The target was Hfq from Thermotogota, a bacterial RNA-binding protein. The site of interest comprised a helix near its N-terminus and loops from both ends of the chain. The binder was a nanobody, numbered here sequentially along its chain rather than by an antibody scheme.

Target sequence: MAEKFNLQDRFLNILRINKIEVKVYLEGGFQTSGIVRSFDDYTILLEKSGEQSLVYKHAVKMMVPSKYIKLFQDTPTGTNE

Starting nanobody: QVQLVESGGGLVQPGGSLRLSCVDSRSISDDYIMNWYRQAPGKERELVAALLFTGRTGYADSVKGRFTISRDNAKNTVYLQMRDLKPEDTAVYYCNLEDLRNPDDNPWGQGTQVTVSS

This is the structural model for those sequences.
């Protein structure tokens, strides 16, 4: 569906804009956490307690926000009147 | 209160072009996702184009390569340039400036009708 294109970009942007701490699970069983400050096609810049981490997206297995996020807005349903 | 006004629709022959405009009295910023949806008779409203804060765009497969979303922040205006229009593009088109800080506060306008018919 069209609403789901760029899901990764949308997810990261919501985390960045709303300053939601995210836990990041990496390859090899490592994990880190922080606030998303910026991202591009290949990397995510995290910050926590004044420390910065540049995380490469290809190393990320899973990301878990510290609270629920609403990824998609509701759209009107039903027939046109 | 609806603050979005879509315009630029009309009747056009197959293969023709139209440019839709969307004006919002709120300032357009990089924190909005700018969306164009359409709703054909008897169908659910579907997203056809989106422009994210990164400048990255997304398009439904049915319009990819024919539609272009853009913005002019000086005019608080979002555009949908439609080229090579087909009868299946016939729908009411709605713009939606999605505020990711306030996802429940995204009003919808009345839309603008696009009709592609020979």
């Amino acid at each position: 569906m069209a609403e789901k294109f760029n899901l990764q970009d949308r997810f990261l942007n919501i985390l960045r804009i709303n300053k939601i701490e995210v836990k990041v699970y990496l390859e090899g069983g490592f994990q880190t956490s922080g606030i998303v400050r910026s991202f591009d096609d290949y990397t995510i810049l995290l910050e926590k307690s004044g420390e910065q981490s540049l995380v490469y997206k290809h190393a990320v297995k899973m990301m878990v926000p510290s609270k629920y996020i609403k990824l998609f807005q509701d759209t009107p349903t039903g027939t046109n009147e | 209160q609806v603050q979005l006004v879509e315009s630029g629709g009309g009747l056009v022959q197959p293969g023709g072009s139209l440019r839709l405009s969307c004006v919002d009295s709120r300032s357009i910023s990089d924190d909005y996702i700018m969306n164009w949806y359409r709703q054909a008779p008897g169908k659910e409203r579907e997203l056809v184009a989106a422009l994210l804060f990164t400048g990255r765009t997304g398009y439904a497969d049915s319009v990819k390569g024919r539609f272009t979303i853009s913005r002019d922040n000086a005019k608080n205006t979002v555009y949908l340039q439609m080229r090579d229009l087909k009868p299946e593009d016939t729908a009411v088109y709605y713009c939606n400036l999605e505020d990711l800080r306030n996802p429940d506060d995204n009003p919808w306008g009345q839309g603008t009708q696009v009709t592609v018919s020979s």

Every structure and outcome below was computed, and nothing was measured. Each step edited the parent, meaning the best design so far. The starting nanobody had no convincing predicted position on Hfq.

## Step 1: R56K and E98M

With R56K and E98M, the complex was predicted to be more stable. A defined pose emerged, with the binder's Lys56 in CDR2 forming salt bridges to the target's Asp9 and Asp41. Met98 in CDR3 lay against Hfq's Lys70, Leu71, Phe72 and Gln73, a partly greasy stretch that plausibly suited methionine better than glutamate. Both edits were carried forward.

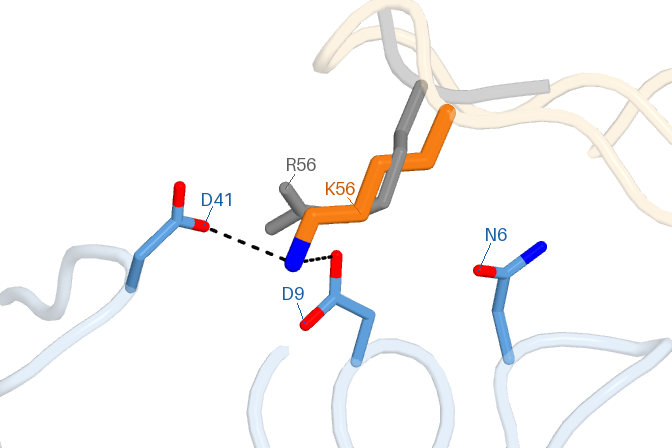
R56K beside Hfq's Asn6, Asp9 and Asp41, with the old side chain gray, the new one orange and target residues blue. These views use one predicted model apiece and draw its polar contacts as dashes; a bond that most other predictions lack is treated as absent in the text.

## Step 2: K56R, D99N and R101L

For K56R, D99N and R101L, the model expected binding to fall sharply, and the pose became uncertain. In the parent, Lys56 had paired with the target's aspartates, while Arg101 in CDR3 had touched Hfq's Ile17 and hydrogen-bonded to its backbone. Leucine's side chain cannot make that bond. Asp99 had no regular partner. The parent stayed.

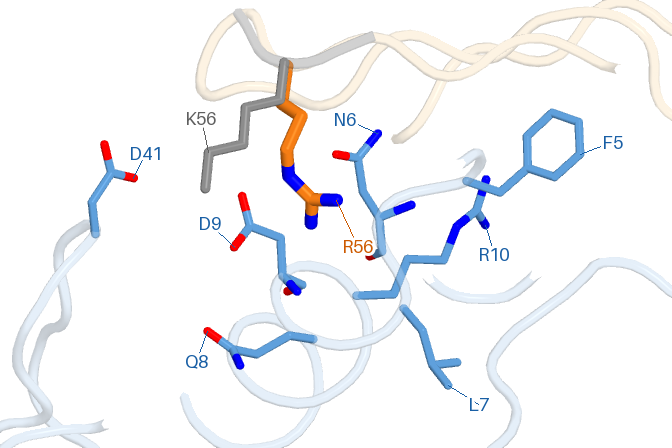
K56R, laid onto the parent's pose, near Hfq's Asn6, Asp9 and Asp41.

## Step 3: L52Y

With L52Y in place, predicted binding was far worse than the parent's. Leu52 in CDR2 had rested against the target's Asn6, whereas the tyrosine variant could not be placed reliably. The ring may have been too large for that spot, and leucine stayed.

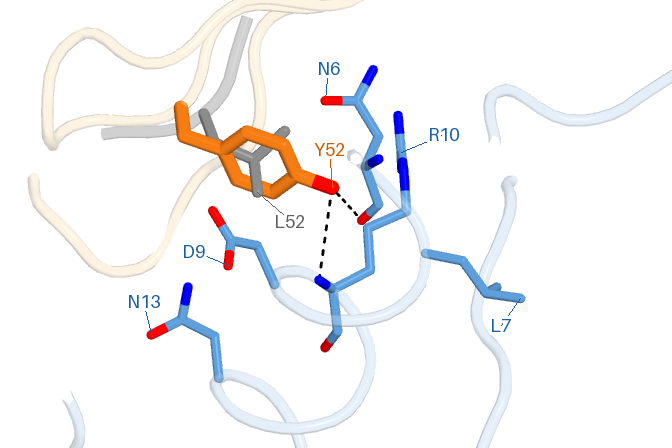
L52Y near Hfq's Asn6, Asp9, Arg10 and Asn13.

## Step 4: I33Y and P103Y

Adding I33Y and P103Y gave a predicted loss of binding, with no dependable pose. Ile33 in CDR1 had leaned on the target's Arg10, and Pro103 in CDR3 had met Hfq's Lys70 through packing and a backbone hydrogen bond. Extra bulk at either position, or a looser loop without proline, could have been responsible. Neither edit was kept.

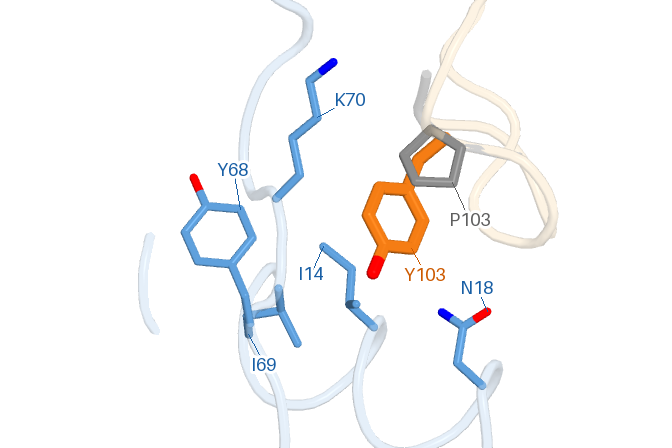
P103Y near Hfq's Ile14, Asn18 and Lys70.

## Step 5: L52R and R101K

Following L52R and R101K, modelled binding was greatly reduced, and no clear pose remained. Arginine replaced the leucine against the target's Asn6, putting a long, charged side chain where a compact, greasy one had been. Lysine kept the charge at binder position 101 but may not have reproduced arginine's bond to Hfq's Ile17 backbone. Both were discarded.

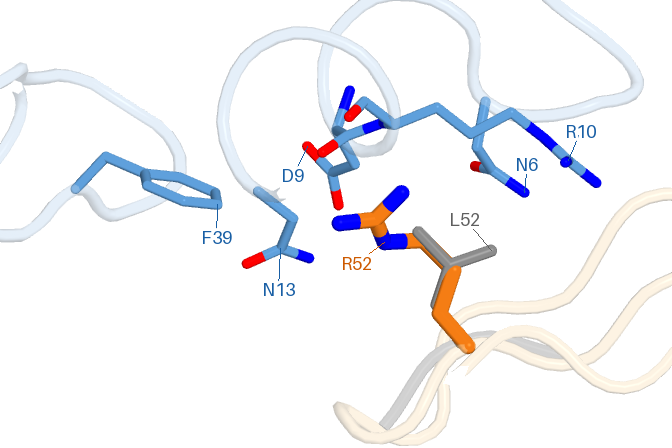
L52R, superimposed on the parent's pose, near Hfq's Asn6, Asp9 and Arg10.

## Step 6: I33K, G58D and Y59T

I33K, G58D and Y59T were evaluated together, and the prediction was strongly unfavorable. The binder lost its defined position. Lysine in place of Ile33 could have repelled the target's Arg10, although the CDR2 edits also changed Gly58 and Tyr59, which had grazed Hfq's Lys4 and Phe5. The parent was retained.

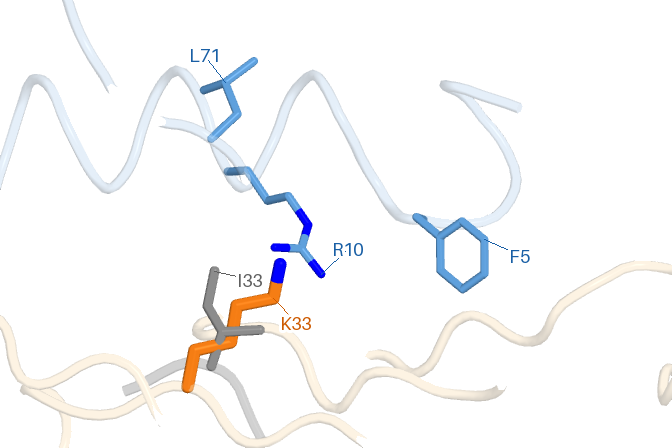
I33K, laid onto the parent's pose, near Hfq's Phe5, Arg10 and Leu71.

## Step 7: I33W

With I33W alone, the complex was expected to be less stable. Isoleucine's contact with the target's Arg10 gave way to an uncertain pose. Tryptophan often stacks well on arginine, but this position may have lacked room for it. Isoleucine stayed.

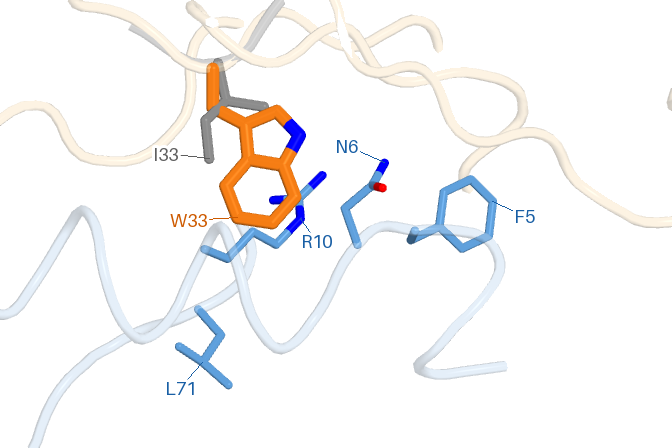
I33W, superimposed on the parent's pose, near Hfq's Phe5, Arg10 and Leu71.

## Step 8: D31W, K56W and N106S

For D31W, K56W and N106S, the model expected binding to drop and found no reliable pose. Tryptophan could not replace Lys56's salt bridges to the target's Asp9 and Asp41, and serine shortened the CDR3 side chain that had hydrogen-bonded to Hfq's Gln73. Asp31 in CDR1 had only brushed the target's Ile17. All three edits were dropped.

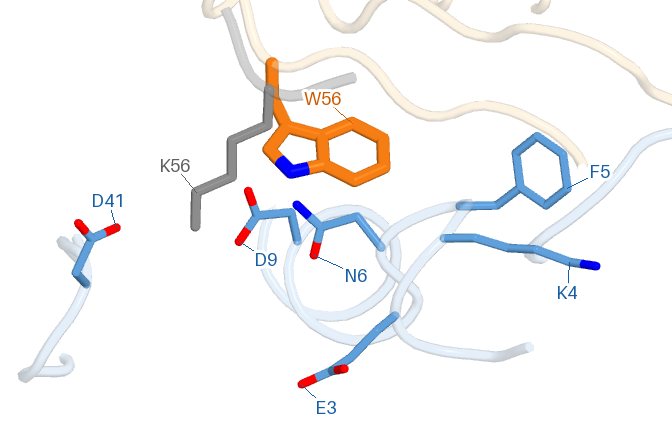
K56W near Hfq's Asn6, Asp9 and Asp41.

## Step 9: I33L, T57P and N96S

Carrying I33L, T57P and N96S, the binder was predicted to engage Hfq far less well, and its placement became doubtful. Thr57 in CDR2 had made a backbone hydrogen bond to the target's Asn6, which proline, stiff and lacking an amide hydrogen, could have disturbed. The other edits reshaped Ile33 against Hfq's Arg10 and shortened Asn96 against its Gln73. None was kept.

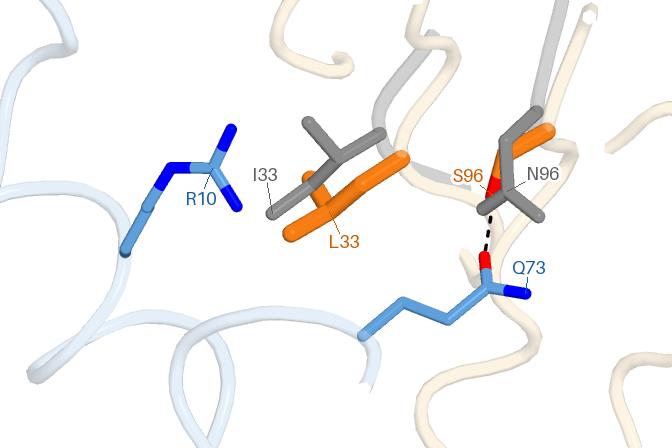
I33L and N96S with Hfq's Arg10 and Gln73.

## Step 10: D31I

Giving the binder D31I brought a predicted improvement in binding. Where aspartate had only skimmed the target's Ile17, isoleucine packed against it, probably a better match for that hydrophobic side chain. The binder's Asp30 gained a salt bridge to Hfq's Arg16, and framework Gln39 reached the target's Gly78 and Asn80. Arg101 lost its hydrogen bond to Hfq's Ile17, and Asn96 and Trp108 stopped packing on its Gln73. This became the parent.

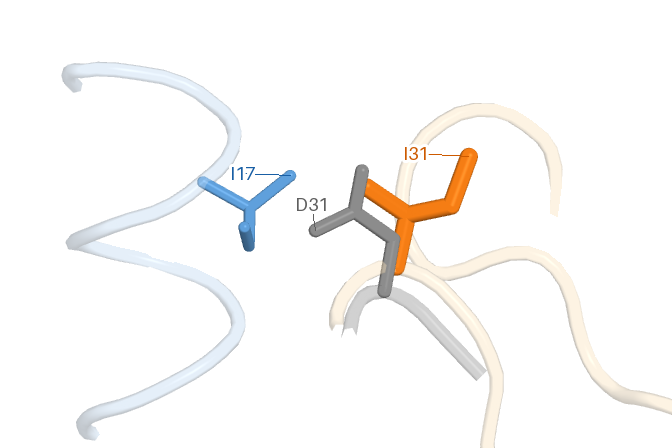
D31I beside Hfq's Ile17.

## Step 11: D30E, N35Q and F53S

After D30E, N35Q and F53S, computed binding was much reduced, with no trustworthy pose. The two CDR1 edits each added a carbon, potentially misaligning Asp30's salt bridge to the target's Arg16 and Asn35's hydrogen bond to its Gln73. The third removed a CDR2 ring that had rested on Hfq's Asn13. The parent stood.

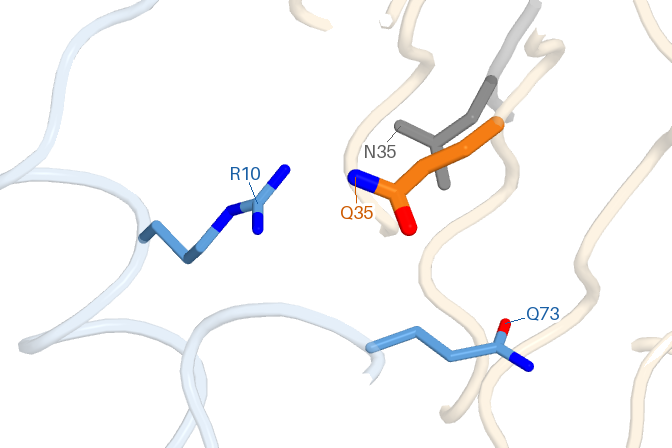
N35Q near Hfq's Arg10 and Gln73.

## Step 12: I28F, L52A and M98E

The computed verdict on I28F, L52A and M98E was strongly unfavorable, and the pose was again unresolved. Alanine trimmed Leu52, which now lay against the target's Asp9, while glutamate put a charge where Met98 had covered Hfq's Leu71, Phe72 and Gln73. Either could have cost packing. Ile28 in CDR1 had no consistent contact. The edits were discarded.

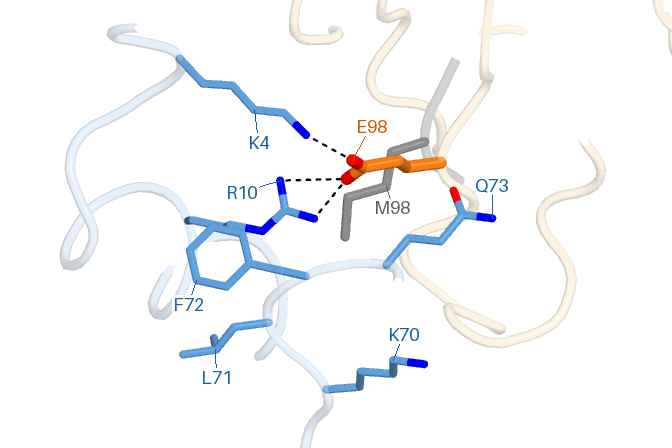
M98E near Hfq's Lys70, Leu71, Phe72 and Gln73.

## Step 13: M34E, T54S and D99N

Once the binder acquired M34E, T54S and D99N, the modelled complex was more stable. Positions 34 in CDR1 and 99 in CDR3 had no lasting target contact before or after, and Ser54 in CDR2 grazed Hfq's Asp9 just as threonine had. The binder's Gln39 stopped packing on the target's Asn80. These contacts did not explain the gain, but all three edits went forward.

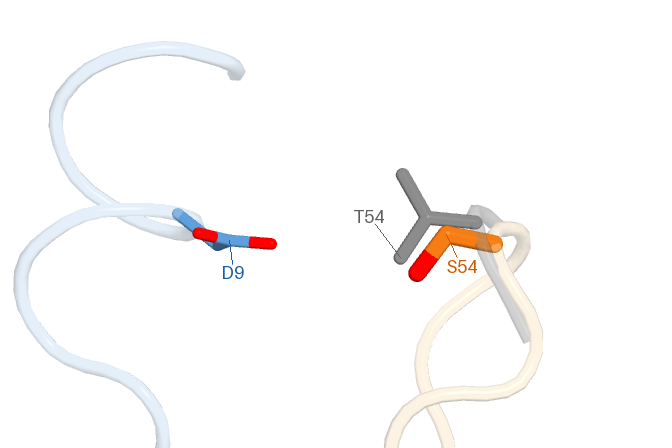
T54S beside Hfq's Asp9.

## Step 14: L52I and S54G

For L52I and S54G, the model expected a steep fall in binding. Ile52 kept leucine's contact with the target's Asn6 and added Asp9, while Gly54 lost serine's light touch on that aspartate. Elsewhere, the binder's Asn96 regained packing on Hfq's Gln73, but Asn35 and Tyr37 lost their hydrogen bonds to it, and Asp30 lost its salt bridge to the target's Arg16. A small CDR2 change may have shifted the whole binder. The parent stayed.

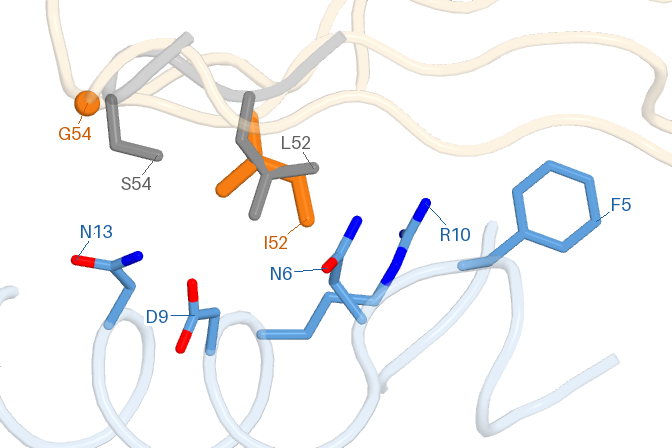
L52I and S54G near Hfq's Asn6, Asp9 and Arg10.

## Step 15: A50Y, G58D and P103L

With A50Y, G58D and P103L in place, predicted engagement was far poorer and no pose stood out. Ala50 in CDR2 had sat against the target's Phe5, with Gly58 skimming the same stretch, so larger side chains may have crowded it. Leucine also replaced the proline against Hfq's Lys70. None was carried forward.

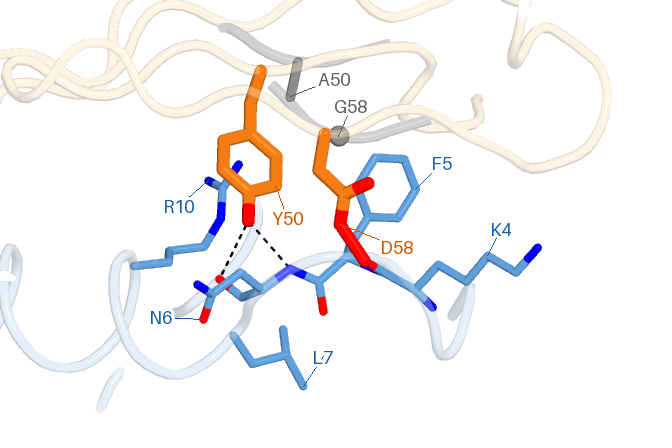
A50Y and G58D near Hfq's Lys4, Phe5 and Asn6.

## Step 16: K56R

Taking on K56R alone gave a predicted loss of binding. Arginine still packed on the target's Asp9 and formed salt bridges with Asp9 and Asp41, so the contacts offered no explanation. The comparison did isolate a preference for lysine in this parent, and lysine stayed.

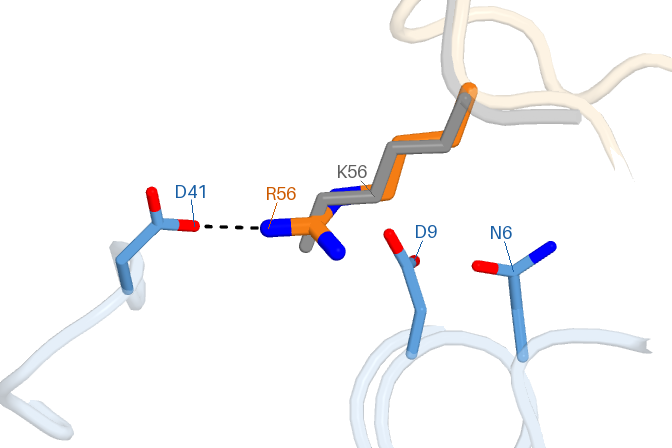
K56R beside Hfq's Asn6, Asp9 and Asp41.

## Step 17: Y59R, N96T and L100M

Following Y59R, N96T and L100M, predicted binding was enhanced. Met100 in CDR3 kept leucine's packing on the target's Ile14 and Ile17 and its backbone bond to Asn18, and also reached Asn13, perhaps through its longer, flexible chain. Thr96 preserved asparagine's hydrogen bond to Hfq's Gln73. Arg59 only brushed the target's Lys4 and Phe5, losing Tyr59's backbone bond to Lys4.

Elsewhere, the binder's Asn106 bonded to Hfq's Asp74 backbone and Trp108 settled on its Gln73. Tyr37 lost its bond to that glutamine, and Pro103 and Asp104 let go of the target's Lys70. No single edit could be credited, and all three joined the parent.

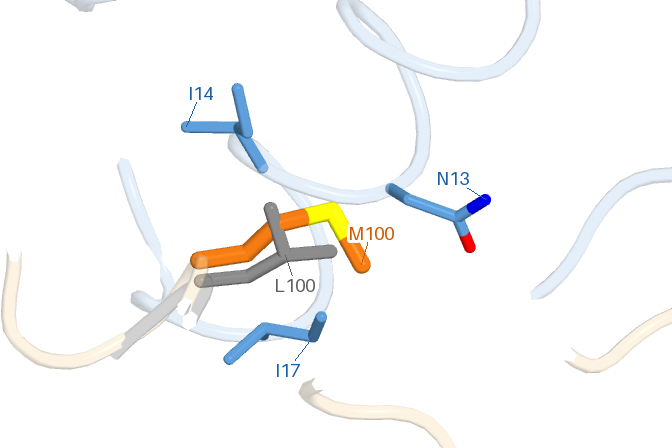
L100M beside Hfq's Asn13, Ile14 and Ile17.

## Step 18: R59N and L97F

For R59N and L97F, the model's call was strongly unfavorable. Asn59 grazed the target's Lys4 and Phe5 as arginine had, but Phe97 in CDR3 lost leucine's backbone hydrogen bond to Hfq's Gln73. Framework Arg45 and Trp108 lost packing on the target's Thr75 and Gln73, respectively. The binder's Pro103 and Asp104 regained Hfq's Lys70, though Asp104 also neared its like-charged Asp74. The ring may have displaced CDR3, and neither edit was kept.

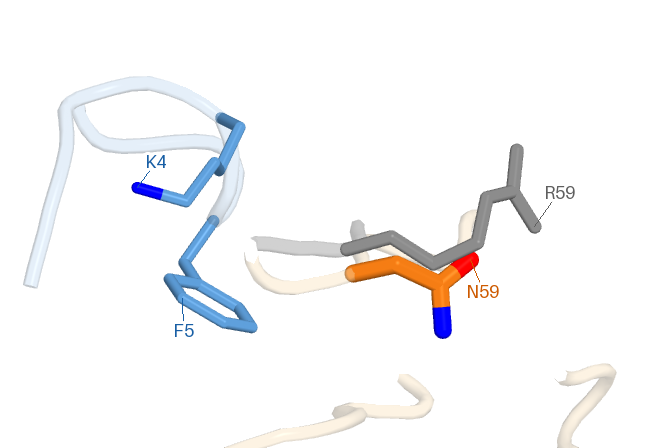
R59N beside Hfq's Lys4 and Phe5.

## What Hfq wants from a binder

The best design came from step 17, with a confidently modelled interface and predicted binding far better than the start's. It carried D31I, M34E, T54S, R56K, Y59R, N96T, E98M, D99N and L100M.

Final nanobody: QVQLVESGGGLVQPGGSLRLSCVDSRSISDIYIENWYRQAPGKERELVAALLFSGKTGRADSVKGRFTISRDNAKNTVYLQMRDLKPEDTAVYYCTLMNMRNPDDNPWGQGTQVTVSS

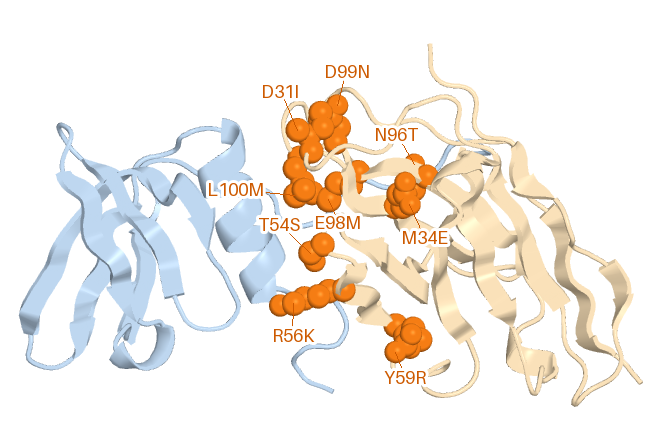
The whole final complex, with Hfq pale blue, the nanobody pale orange and side chains that differ from the start as orange spheres.

Along the target's helix, the predictions favored aliphatic side chains flanked by complementary charges. The binder's Ile31 and Met100 covered Hfq's Ile17, Ile33 met its Arg10, and Leu52 met its Asn6 and Asp9. Lys56 paired with the target's Asp9 and Asp41, and Asp30 with its Arg16. Nearby, the binder's small Ala50 and framework Leu47 accommodated Hfq's Phe5.

On the C-terminal loop, the predictions favored hydrogen-bond partners around the target's Gln73, supplied by the binder's Asn35, Thr96, Asn106 and Leu97 backbone. Hydrophobic Met98 covered Hfq's Leu71 and Phe72, while framework Tyr37, Arg45 and Trp108 packed on its Thr75.

Single edits argued against tryptophan at binder position 33, tyrosine at 52 and arginine at 56. Grouped edits suggested, less firmly, avoiding bulk at 50 and 97, charge at 33, 52 and 98, and proline at 57.